The starting design is a 94-residue minibinder that lays its second helix across a DNA-binding MarR family transcriptional regulator from Sphingomonadaceae, with its first and third helices adding contacts alongside.

Target sequence: MVDHDRAFSYLSEIRPAFLGHLASRLDTLIGRQTKAMLIHAGAQTPGRSVSVMLFLLKHGEASIADMARRDGQSHQLVASRIGPLEKLGLLAVSVDPDDERRKLCRLTSDGRADAKIVERVSREVARTLSTLNQELGFDLMDAIELAEKSLSRIPLYER

Starting binder: SSYPGVDFKDLLEAMEKGAIKLQKAAVKNPKYVDAVNIIERAQDKIAMDKIGYGDNPVQLLKSLNEYLKEQFGMSLKEFYQMVKDLIKEVEAQE

Here is the predicted structure of the unmutated complex.
Amino acid sequence: MVDHDRAFSYLSEIRPAFLGHLASRLDTLIGRQTKAMLIHAGAQTPGRSVSVMLFLLKHGEASIADMARRDGQSHQLVASRIGPLEKLGLLAVSVDPDDERRKLCRLTSDGRADAKIVERVSREVARTLSTLNQELGFDLMDAIELAEKSLSRIPLYER
Amino acid sequence: SSYPGVDFKDLLEAMEKGAIKLQKAAVKNPKYVDAVNIIERAQDKIAMDKIGYGDNPVQLLKSLNEYLKEQFGMSLKEFYQMVKDLIKEVEAQE
């Protein structure tokens, strides 16, 4: 019998072609649950900006280019997350005194307080996701990273 | 606009206002948490799509509508109306 509760089960043989859609839905689910935890803890940080806040908490100051390079994200995408954080009063942007073409981001006093809450919540999420790996019987993050590396080396269309 | 019932500028303004007002309300009332998350995900989707589509409102709205339907089971029009309704609800409590 076809499992009607599984996404795309009606497609059977071609269901694996929808791996990307399922991954996107899982990302949305984790993001929703993480945001709920952030709000209940009193954080103002938007869920998609958590990595920026944590990076700045750890490193003090950084350019957009540094943050983008570190996490393998586009400069434009990282830049799009700075504006909302600046508007919320969580970070400030200044000109690099050693290179006027560079802009440096740093947390404000409110931003540091918020980032510490974000860090605490992120540790709770990490512990919870470690428990999920036990339920699954394998390390989900490691599996995703290995798949990404393999597909980057040999794209789908070359297999 | 080329997407019936939703003006792109009005949508962006509503999302920005909603993200602020509903997040403040969500601290004390968890009913607003999901709406805040959906708004933030929508804002990020638009930012991602601008990399490929630029500031083309037609393509951005179409892409957002598909995303909202797939991820949250709501159309763009339903999302926009939800945001406006929840803002009004929160403002009435002030």
């Amino acid at each position: 019998m076809v499992d009607h509760d599984r996404a795309f089960s009606y497609l059977s043989e071609i269901r694996p072609a929808f791996l990307g859609h399922l991954a996107s839905r899982l990302d949305t689910l984790i993001g929703r649950q993480t945001k709920a935890m952030l709000i209940h803890a009193g954080a103002q940080t938007p869920g998609r900006s958590v990595s920026v806040m944590l990076f700045l908490l750890k490193h003090g100051e950084a350019s957009i280019a540094d943050m983008a390079r570190r996490d393998g994200q586009s400069h434009q995408l990282v830049a799009s997350r700075i504006g909302p954080l600046e508007k919320l009063g969580l970070l400030a942007v200044s000109v690099d005194p050693d290179d006027e073409r560079r802009k440096l981001c740093r947390l404000t006093s409110d931003g540091r307080a918020d980032a510490k809450i974000v860090e605490r919540v992120s540790r709770e999420v990490a512990r919870t996701l470690s428990t999920l790996n036990q339920e699954l019987g394998f390390d989900l993050m490691d599996a995703i990273e290995l798949a990404e590396k393999s597909l980057s080396r040999i794209p789908l269309y070359e297999r | 606009s080329s997407y019936p019932g939703v003006d792109f500028k009005d949508l962006l303004e509503a999302m920005e206002k909603g993200a602020i007002k509903l997040q403040k309300a969500a601290v004390k009332n968890p009913k607003y948490v999901d709406a805040v998350n959906i708004i933030e995900r929508a804002q990020d989707k638009i930012a991602m799509d601008k990399i490929g589509y630029g500031d083309n409102p037609v393509q951005l709205l179409k892409s957002l509508n598909e995303y909202l339907k797939e991820q949250f089971g709501m159309s763009l029009k339903e999302f926009y109306q939800m945001v406006k309704d929840l803002i009004k609800e929160v403002e009435a409590q002030e």

On helix 2, the binder's Asp34, Glu40 and Asp44 form salt bridges with the target's Arg32, Lys35 and Arg48/Arg81 respectively. Helix 1 reaches the target's Ile39, the loop after it and Lys87, while helix 3 hydrogen-bonds to its His21, Ser24 and Thr28. All structures and outcomes here are computed predictions, with nothing measured at the bench. Each candidate is made from, and compared with, the best design so far, called the parent. Substitutions are always in the binder.

Q71E changes a helix 3 glutamine that hydrogen-bonds to the target's Ser24 and Thr28. Predicted binding is reduced, and no reliable pose emerges. Glutamate has a similar shape but cannot donate hydrogen bonds, and its charge may be unwelcome near the target's Asp27.

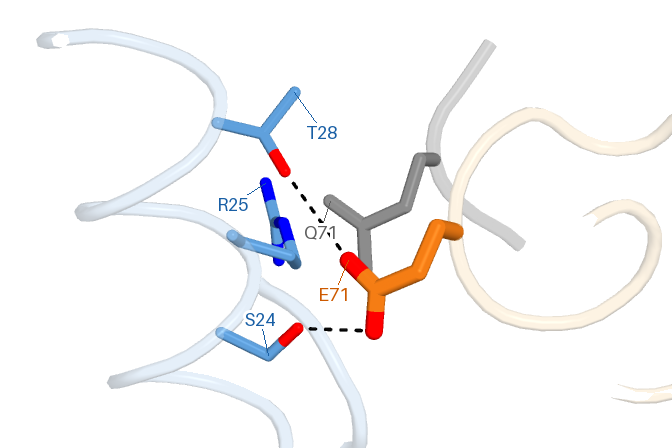
Q71E near the target's Ser24, Arg25 and Thr28, with the old side chain in gray, the new one in orange and target residues in blue. Only one of the repeated predictions is pictured each time, with dashes for its possible hydrogen bonds; some don't hold up in repeat predictions, and the text doesn't count them.

V27Q/N37F replaces a helix 1 valine that grazes the target's Ile39 and a helix 2 asparagine that rests on its Arg32. This candidate comes out far ahead in the prediction and becomes the parent. Phe37 lies across the target's Thr28, Gly31, Arg32 and Lys35, while Gln27 only brushes Ile39 and Gly42, and the binder's Arg41 stops packing on Thr28. Glycine leaves room on a helix face for a flat ring, so Phe37 is the likelier contributor, though the pair is not separated.

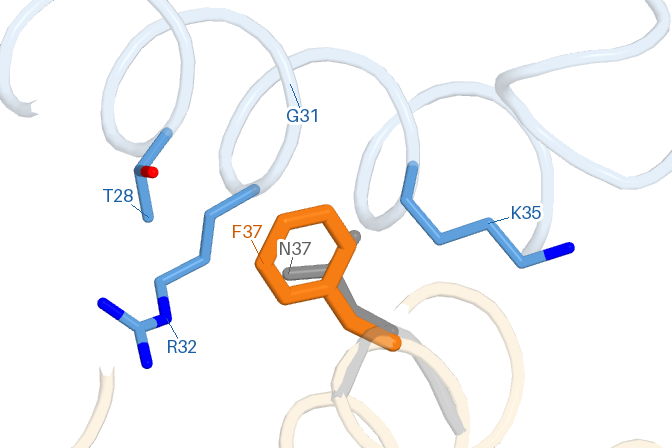
N37F with the target's Thr28, Gly31, Arg32 and Lys35.

Q23N shortens a helix 1 side chain that hydrogen-bonds to the target's Lys35 and the backbone of Ala43. Predicted binding is improved, and the substitution is carried forward. Asn23 keeps both bonds, and the binder's Gln27 now packs against Ile39 and Gly42 and hydrogen-bonds to the Gly42 backbone. The shorter amide may let helix 1 settle closer to this loop.

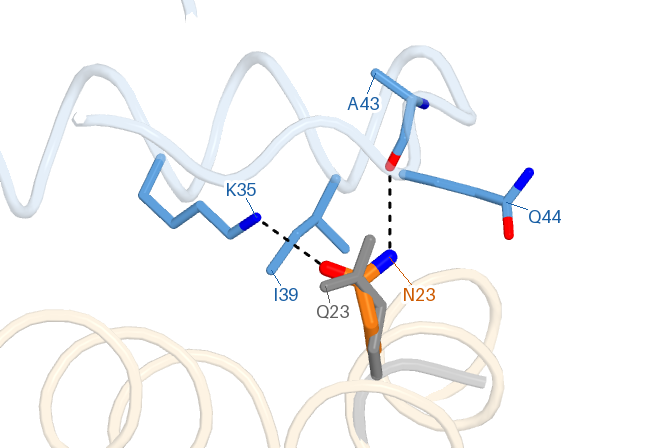
Q23N with the target's Lys35, Ile39, Ala43 and Gln44.

V33G/I51V trims two helix 2 residues: Val33 sits against the target's Ala36 and Ile39, and Ile51 against its Gln76. The prediction is essentially unchanged, so the parent stays. Val51 still reaches Gln76, whereas Gly33 hardly meets Ile39, suggesting that some of this packing is dispensable.

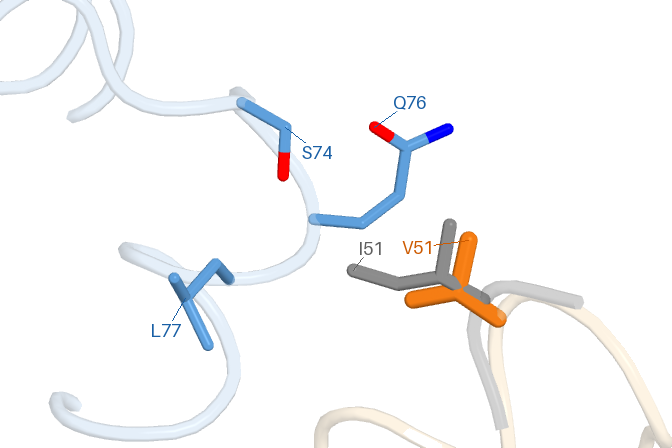
I51V beside the target's Ser74, Gln76 and Leu77.

E40N/R41Y alters the middle of helix 2. Glu40 forms a salt bridge with the target's Lys35, packs against it and Pro46, and hydrogen-bonds to the Gly47 backbone. Arg41 pairs with the target's Asp27 and lies against the like-charged Arg48. The candidate ranks lower. Asn40 retains a hydrogen bond to Lys35 and contact with Pro46, and Tyr41 rests on Arg48, but both salt bridges and the Gly47 bond disappear. Helix 1 also loses contact with the target's Gly42 and Leu88. The lost charge pairs probably outweigh any relief of repulsion with Arg48.

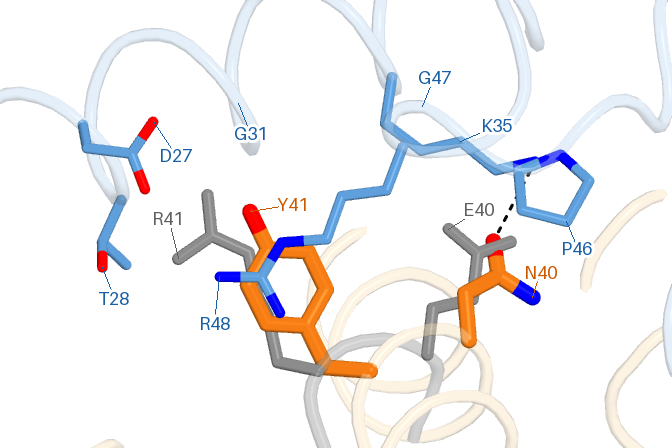
E40N/R41Y among the target's Asp27, Thr28, Gly31, Lys35, Pro46, Gly47 and Arg48.

D44P swaps out the helix 2 aspartate that bridges the target's Arg48 and Arg81. Predicted binding is sharply reduced. Pro44 merely skims the target's Ser80, and new packing of the binder's Ala47 on that serine does not compensate. Proline cannot pair with the arginines and may also distort the helix.

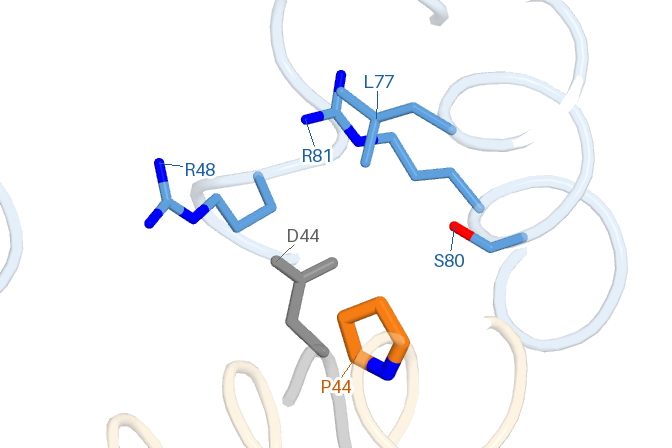
D44P with the target's Arg48, Leu77, Ser80 and Arg81.

D34E/E40F lengthens the acid paired with the target's Arg32 and puts a ring in place of the acid that holds its Lys35 and Gly47 backbone. It falls far behind in the prediction, with no dependable placement. Phe40 is the more natural suspect because it can make neither polar interaction, but the two effects are mixed here.

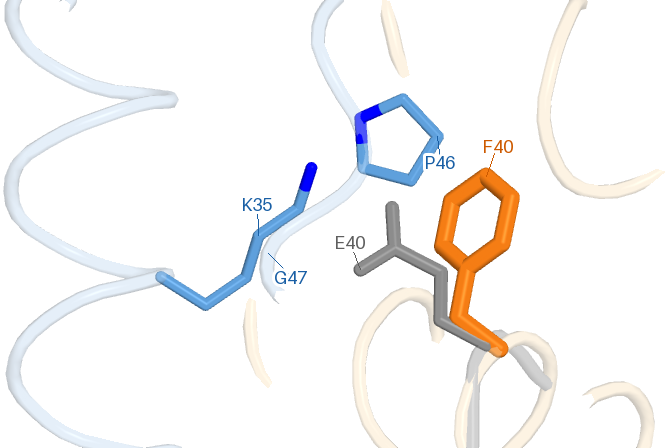
E40F, laid onto the parent's pose, with the target's Lys35, Pro46 and Gly47.

A26I/D44N enlarges a helix 1 alanine packed against the target's Ile39 and neutralizes the partner of its Arg48 and Arg81. The pair is expected to hurt badly, and the binder finds no convincing pose. As with proline, losing the charge at position 44 could be responsible, although isoleucine might also crowd Ile39.

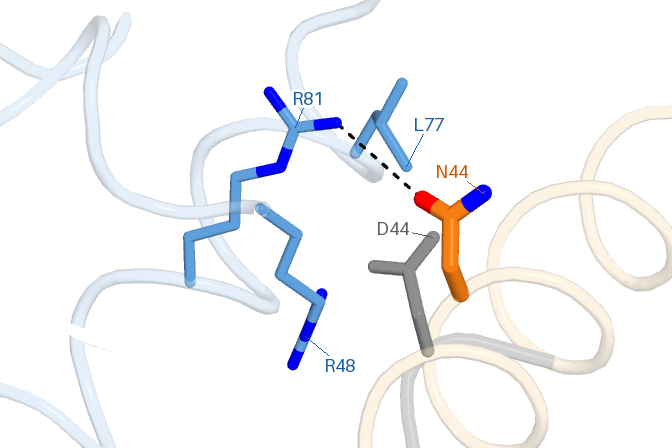
D44N near the target's Arg48, Leu77 and Arg81.

V33R/F37W adds bulk to helix 2, where Val33 meets the target's Ala36 and Ile39 and Phe37 covers its Thr28, Gly31, Arg32 and Lys35. The candidate ranks much lower. Arg33 touches Ile39 and hydrogen-bonds to the target's His40, while Trp37 keeps the ring's other contacts but loses Gly31. The salt bridge from the binder's Arg41 to Asp27 and the bond from its Gln71 to Thr28 also go. Either larger side chain could be propping the helices apart.

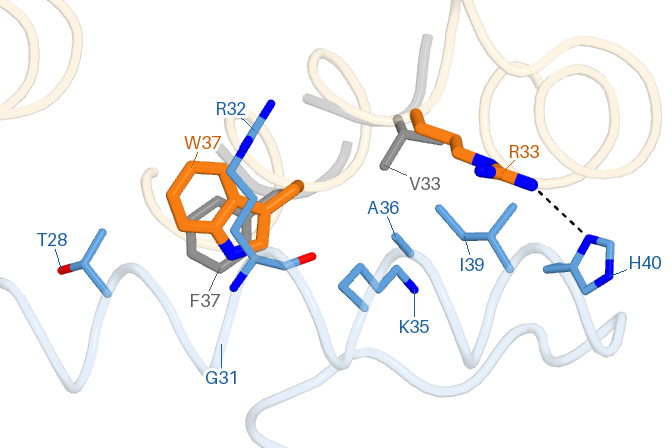
V33R/F37W with the target's Thr28, Gly31, Arg32, Lys35, Ala36, Ile39 and His40.

M48V/G52R changes a helix 2 methionine lying on the target's Leu77 and a glycine with no consistent partner. Predicted binding is about the same, and neither substitution is kept. Val48 has little contact with Leu77, and Arg52 engages nothing steadily, so the methionine's packing appears to contribute little.

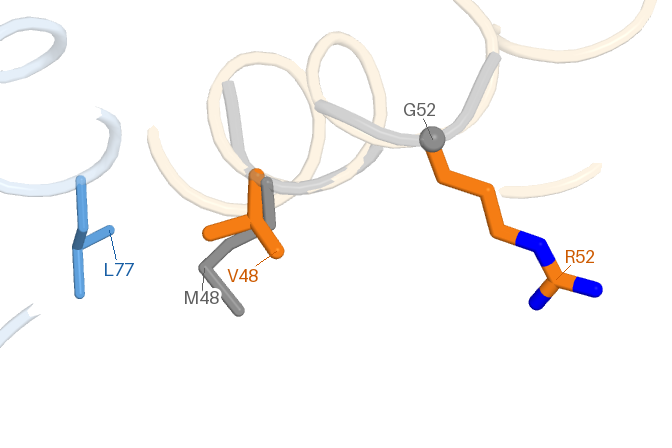
M48V/G52R with the target's Leu77.

E40D shortens the acid that links the target's Lys35, Pro46 and Gly47. This one comes out behind in the prediction. Asp40 still touches Pro46 and bonds to the Gly47 backbone, but both the salt bridge and the packing with Lys35 are lost. Charge alone seems insufficient without glutamate's reach.

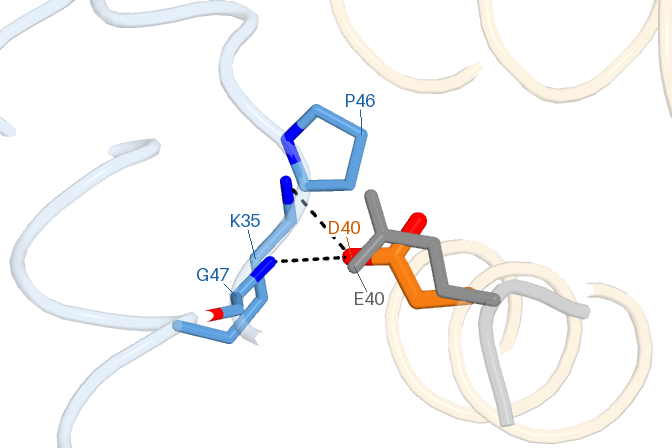
E40D with the target's Lys35, Pro46 and Gly47.

D34E/M48V combines two substitutions seen in other pairings, at the aspartate bridging to the target's Arg32 and the methionine on its Leu77. Predicted binding is improved, and both enter the parent. Glu34 keeps the packing and salt bridge with Arg32, while Val48 only grazes Leu77. The contacts do not explain the gain. Glutamate's greater helix preference might help, but neither change is tested alone. The result does strengthen the suspicion that Phe40 was the problem in D34E/E40F.

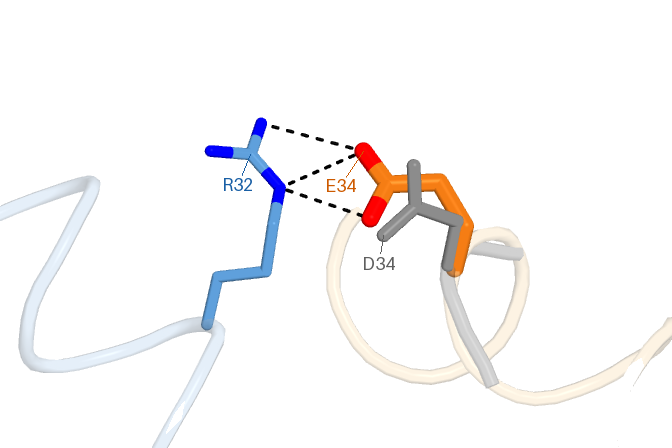
D34E with the target's Arg32.

E40Y/A47V replaces the partner of the target's Lys35, along with a helix 2 alanine that lightly touches its Ser80. It ranks far lower and yields no trustworthy pose. Tyrosine would forfeit the salt bridge and add bulk beside the loop, though Val47 may share the blame.

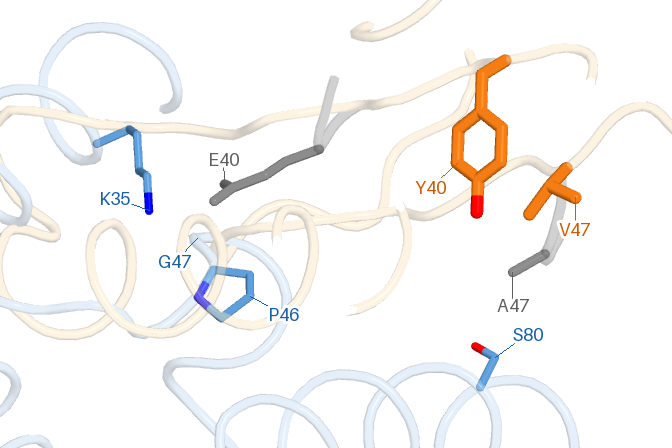
E40Y/A47V, laid onto the parent's pose, with the target's Lys35, Pro46, Gly47 and Ser80.

E70N changes a helix 3 glutamate that, in this parent, only brushes the target's His21. Predicted binding is effectively unchanged, and the parent is retained. Asn70 has no lasting target contact, consistent with a peripheral position.

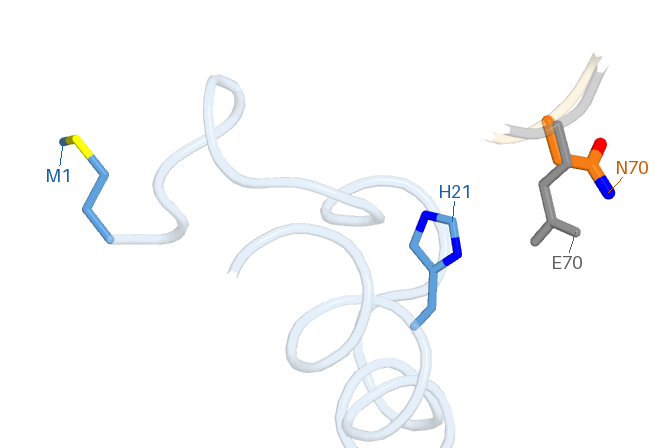
E70N with the target's Met1 and His21.

V36E/E40M puts an acid where Val36 packs on the target's Ile39, and a nonpolar chain where Glu40 pairs with its Lys35. The prediction puts it far behind, without a credible pose. Methionine has the length but lacks the charge, and Glu36 would press a carboxylate against a hydrophobic residue. Either could be costly.

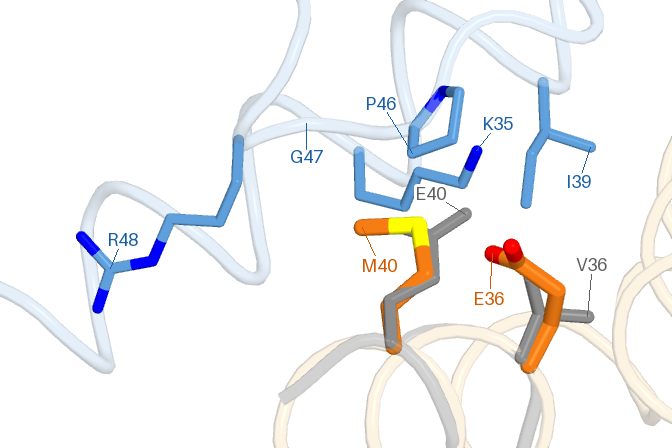
V36E/E40M, laid onto the parent's pose, with the target's Lys35, Ile39, Pro46, Gly47 and Arg48.

K24E/V48A reverses the charge of a helix 1 lysine that skims the target's Gln44 and shrinks the valine that skims its Leu77. The candidate ranks lower. Glu24 has no steady partner, and Ala48 still touches Leu77 lightly. Such small contact changes leave the cause unclear.

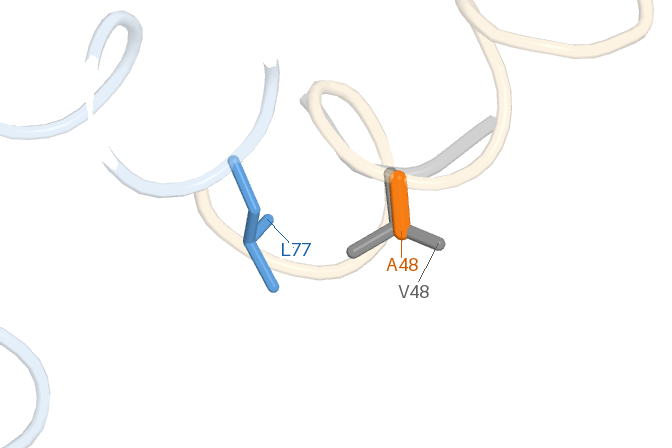
V48A beside the target's Leu77.

F37K/A47D puts charges in place of the ring over the target's Gly31 and the alanine near its Ser80. Predicted binding is greatly reduced, and no pose can be assigned with confidence. Lys37 would give up the flat packing surface and bring positive charge close to the target's Arg32 and Lys35. The share due to Asp47 is unknown.

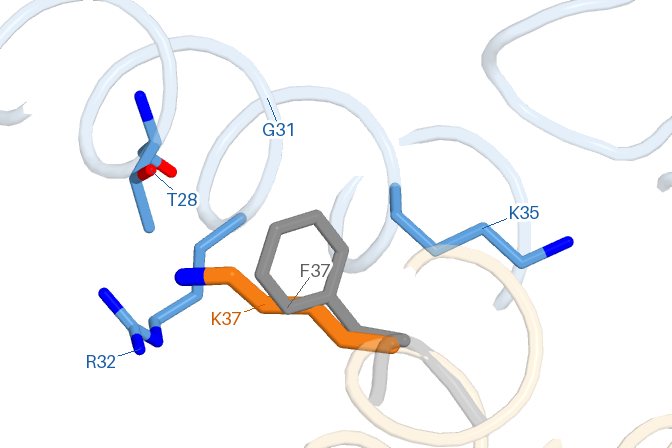
F37K, laid onto the parent's pose, with the target's Thr28, Gly31, Arg32 and Lys35.

The best design overall carries Q23N/V27Q/D34E/N37F/M48V. It ranks far above the start, and its predicted interface is confident.

Final binder: SSYPGVDFKDLLEAMEKGAIKLNKAAQKNPKYVEAVFIIERAQDKIAVDKIGYGDNPVQLLKSLNEYLKEQFGMSLKEFYQMVKDLIKEVEAQE

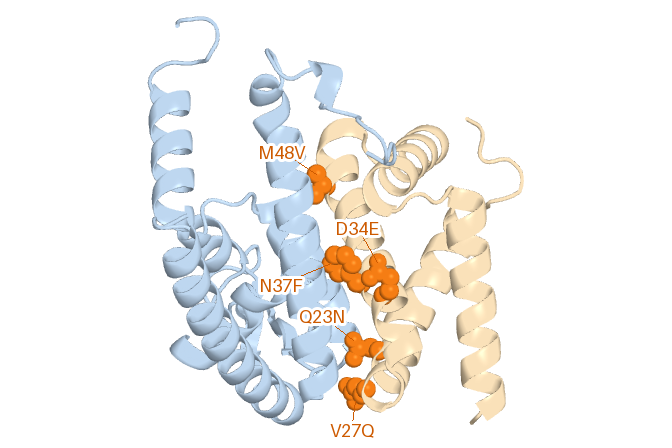
The final complex, with the target in pale blue, the binder in pale orange and side chains that differ from the start as orange spheres.

For this target, the predictions favor a helix that presents acids to basic residues around a well-fitted aromatic ring. On the binder, that means Glu34 for the target's Arg32, Glu40 reaching both Lys35 and the Gly47 backbone, and Asp44 for Arg48 and Arg81. Phe37 covers the patch around Gly31, and Arg41 pairs with Asp27. The evidence is cleanest for the length of Glu40, while support for positions 34, 37 and 41 comes from paired substitutions.

Around that core, the predictions prefer the binder's Asn23 and Gln27 against the target's Gly42 and Ala43 backbone, and a neutral Gln71 at Thr28. Small nonpolar residues at binder positions 26, 33 and 36 cover Ile39. Positions 51, 52 and 70 look tolerant of the changes tried, as does valine for methionine at 48. The changes to avoid are shortening or neutralizing Glu40, proline or loss of charge at 44, and an acid at 71. Lysine or tryptophan at 37 and extra bulk or charge facing Ile39 also look risky, though each was tried only alongside another substitution.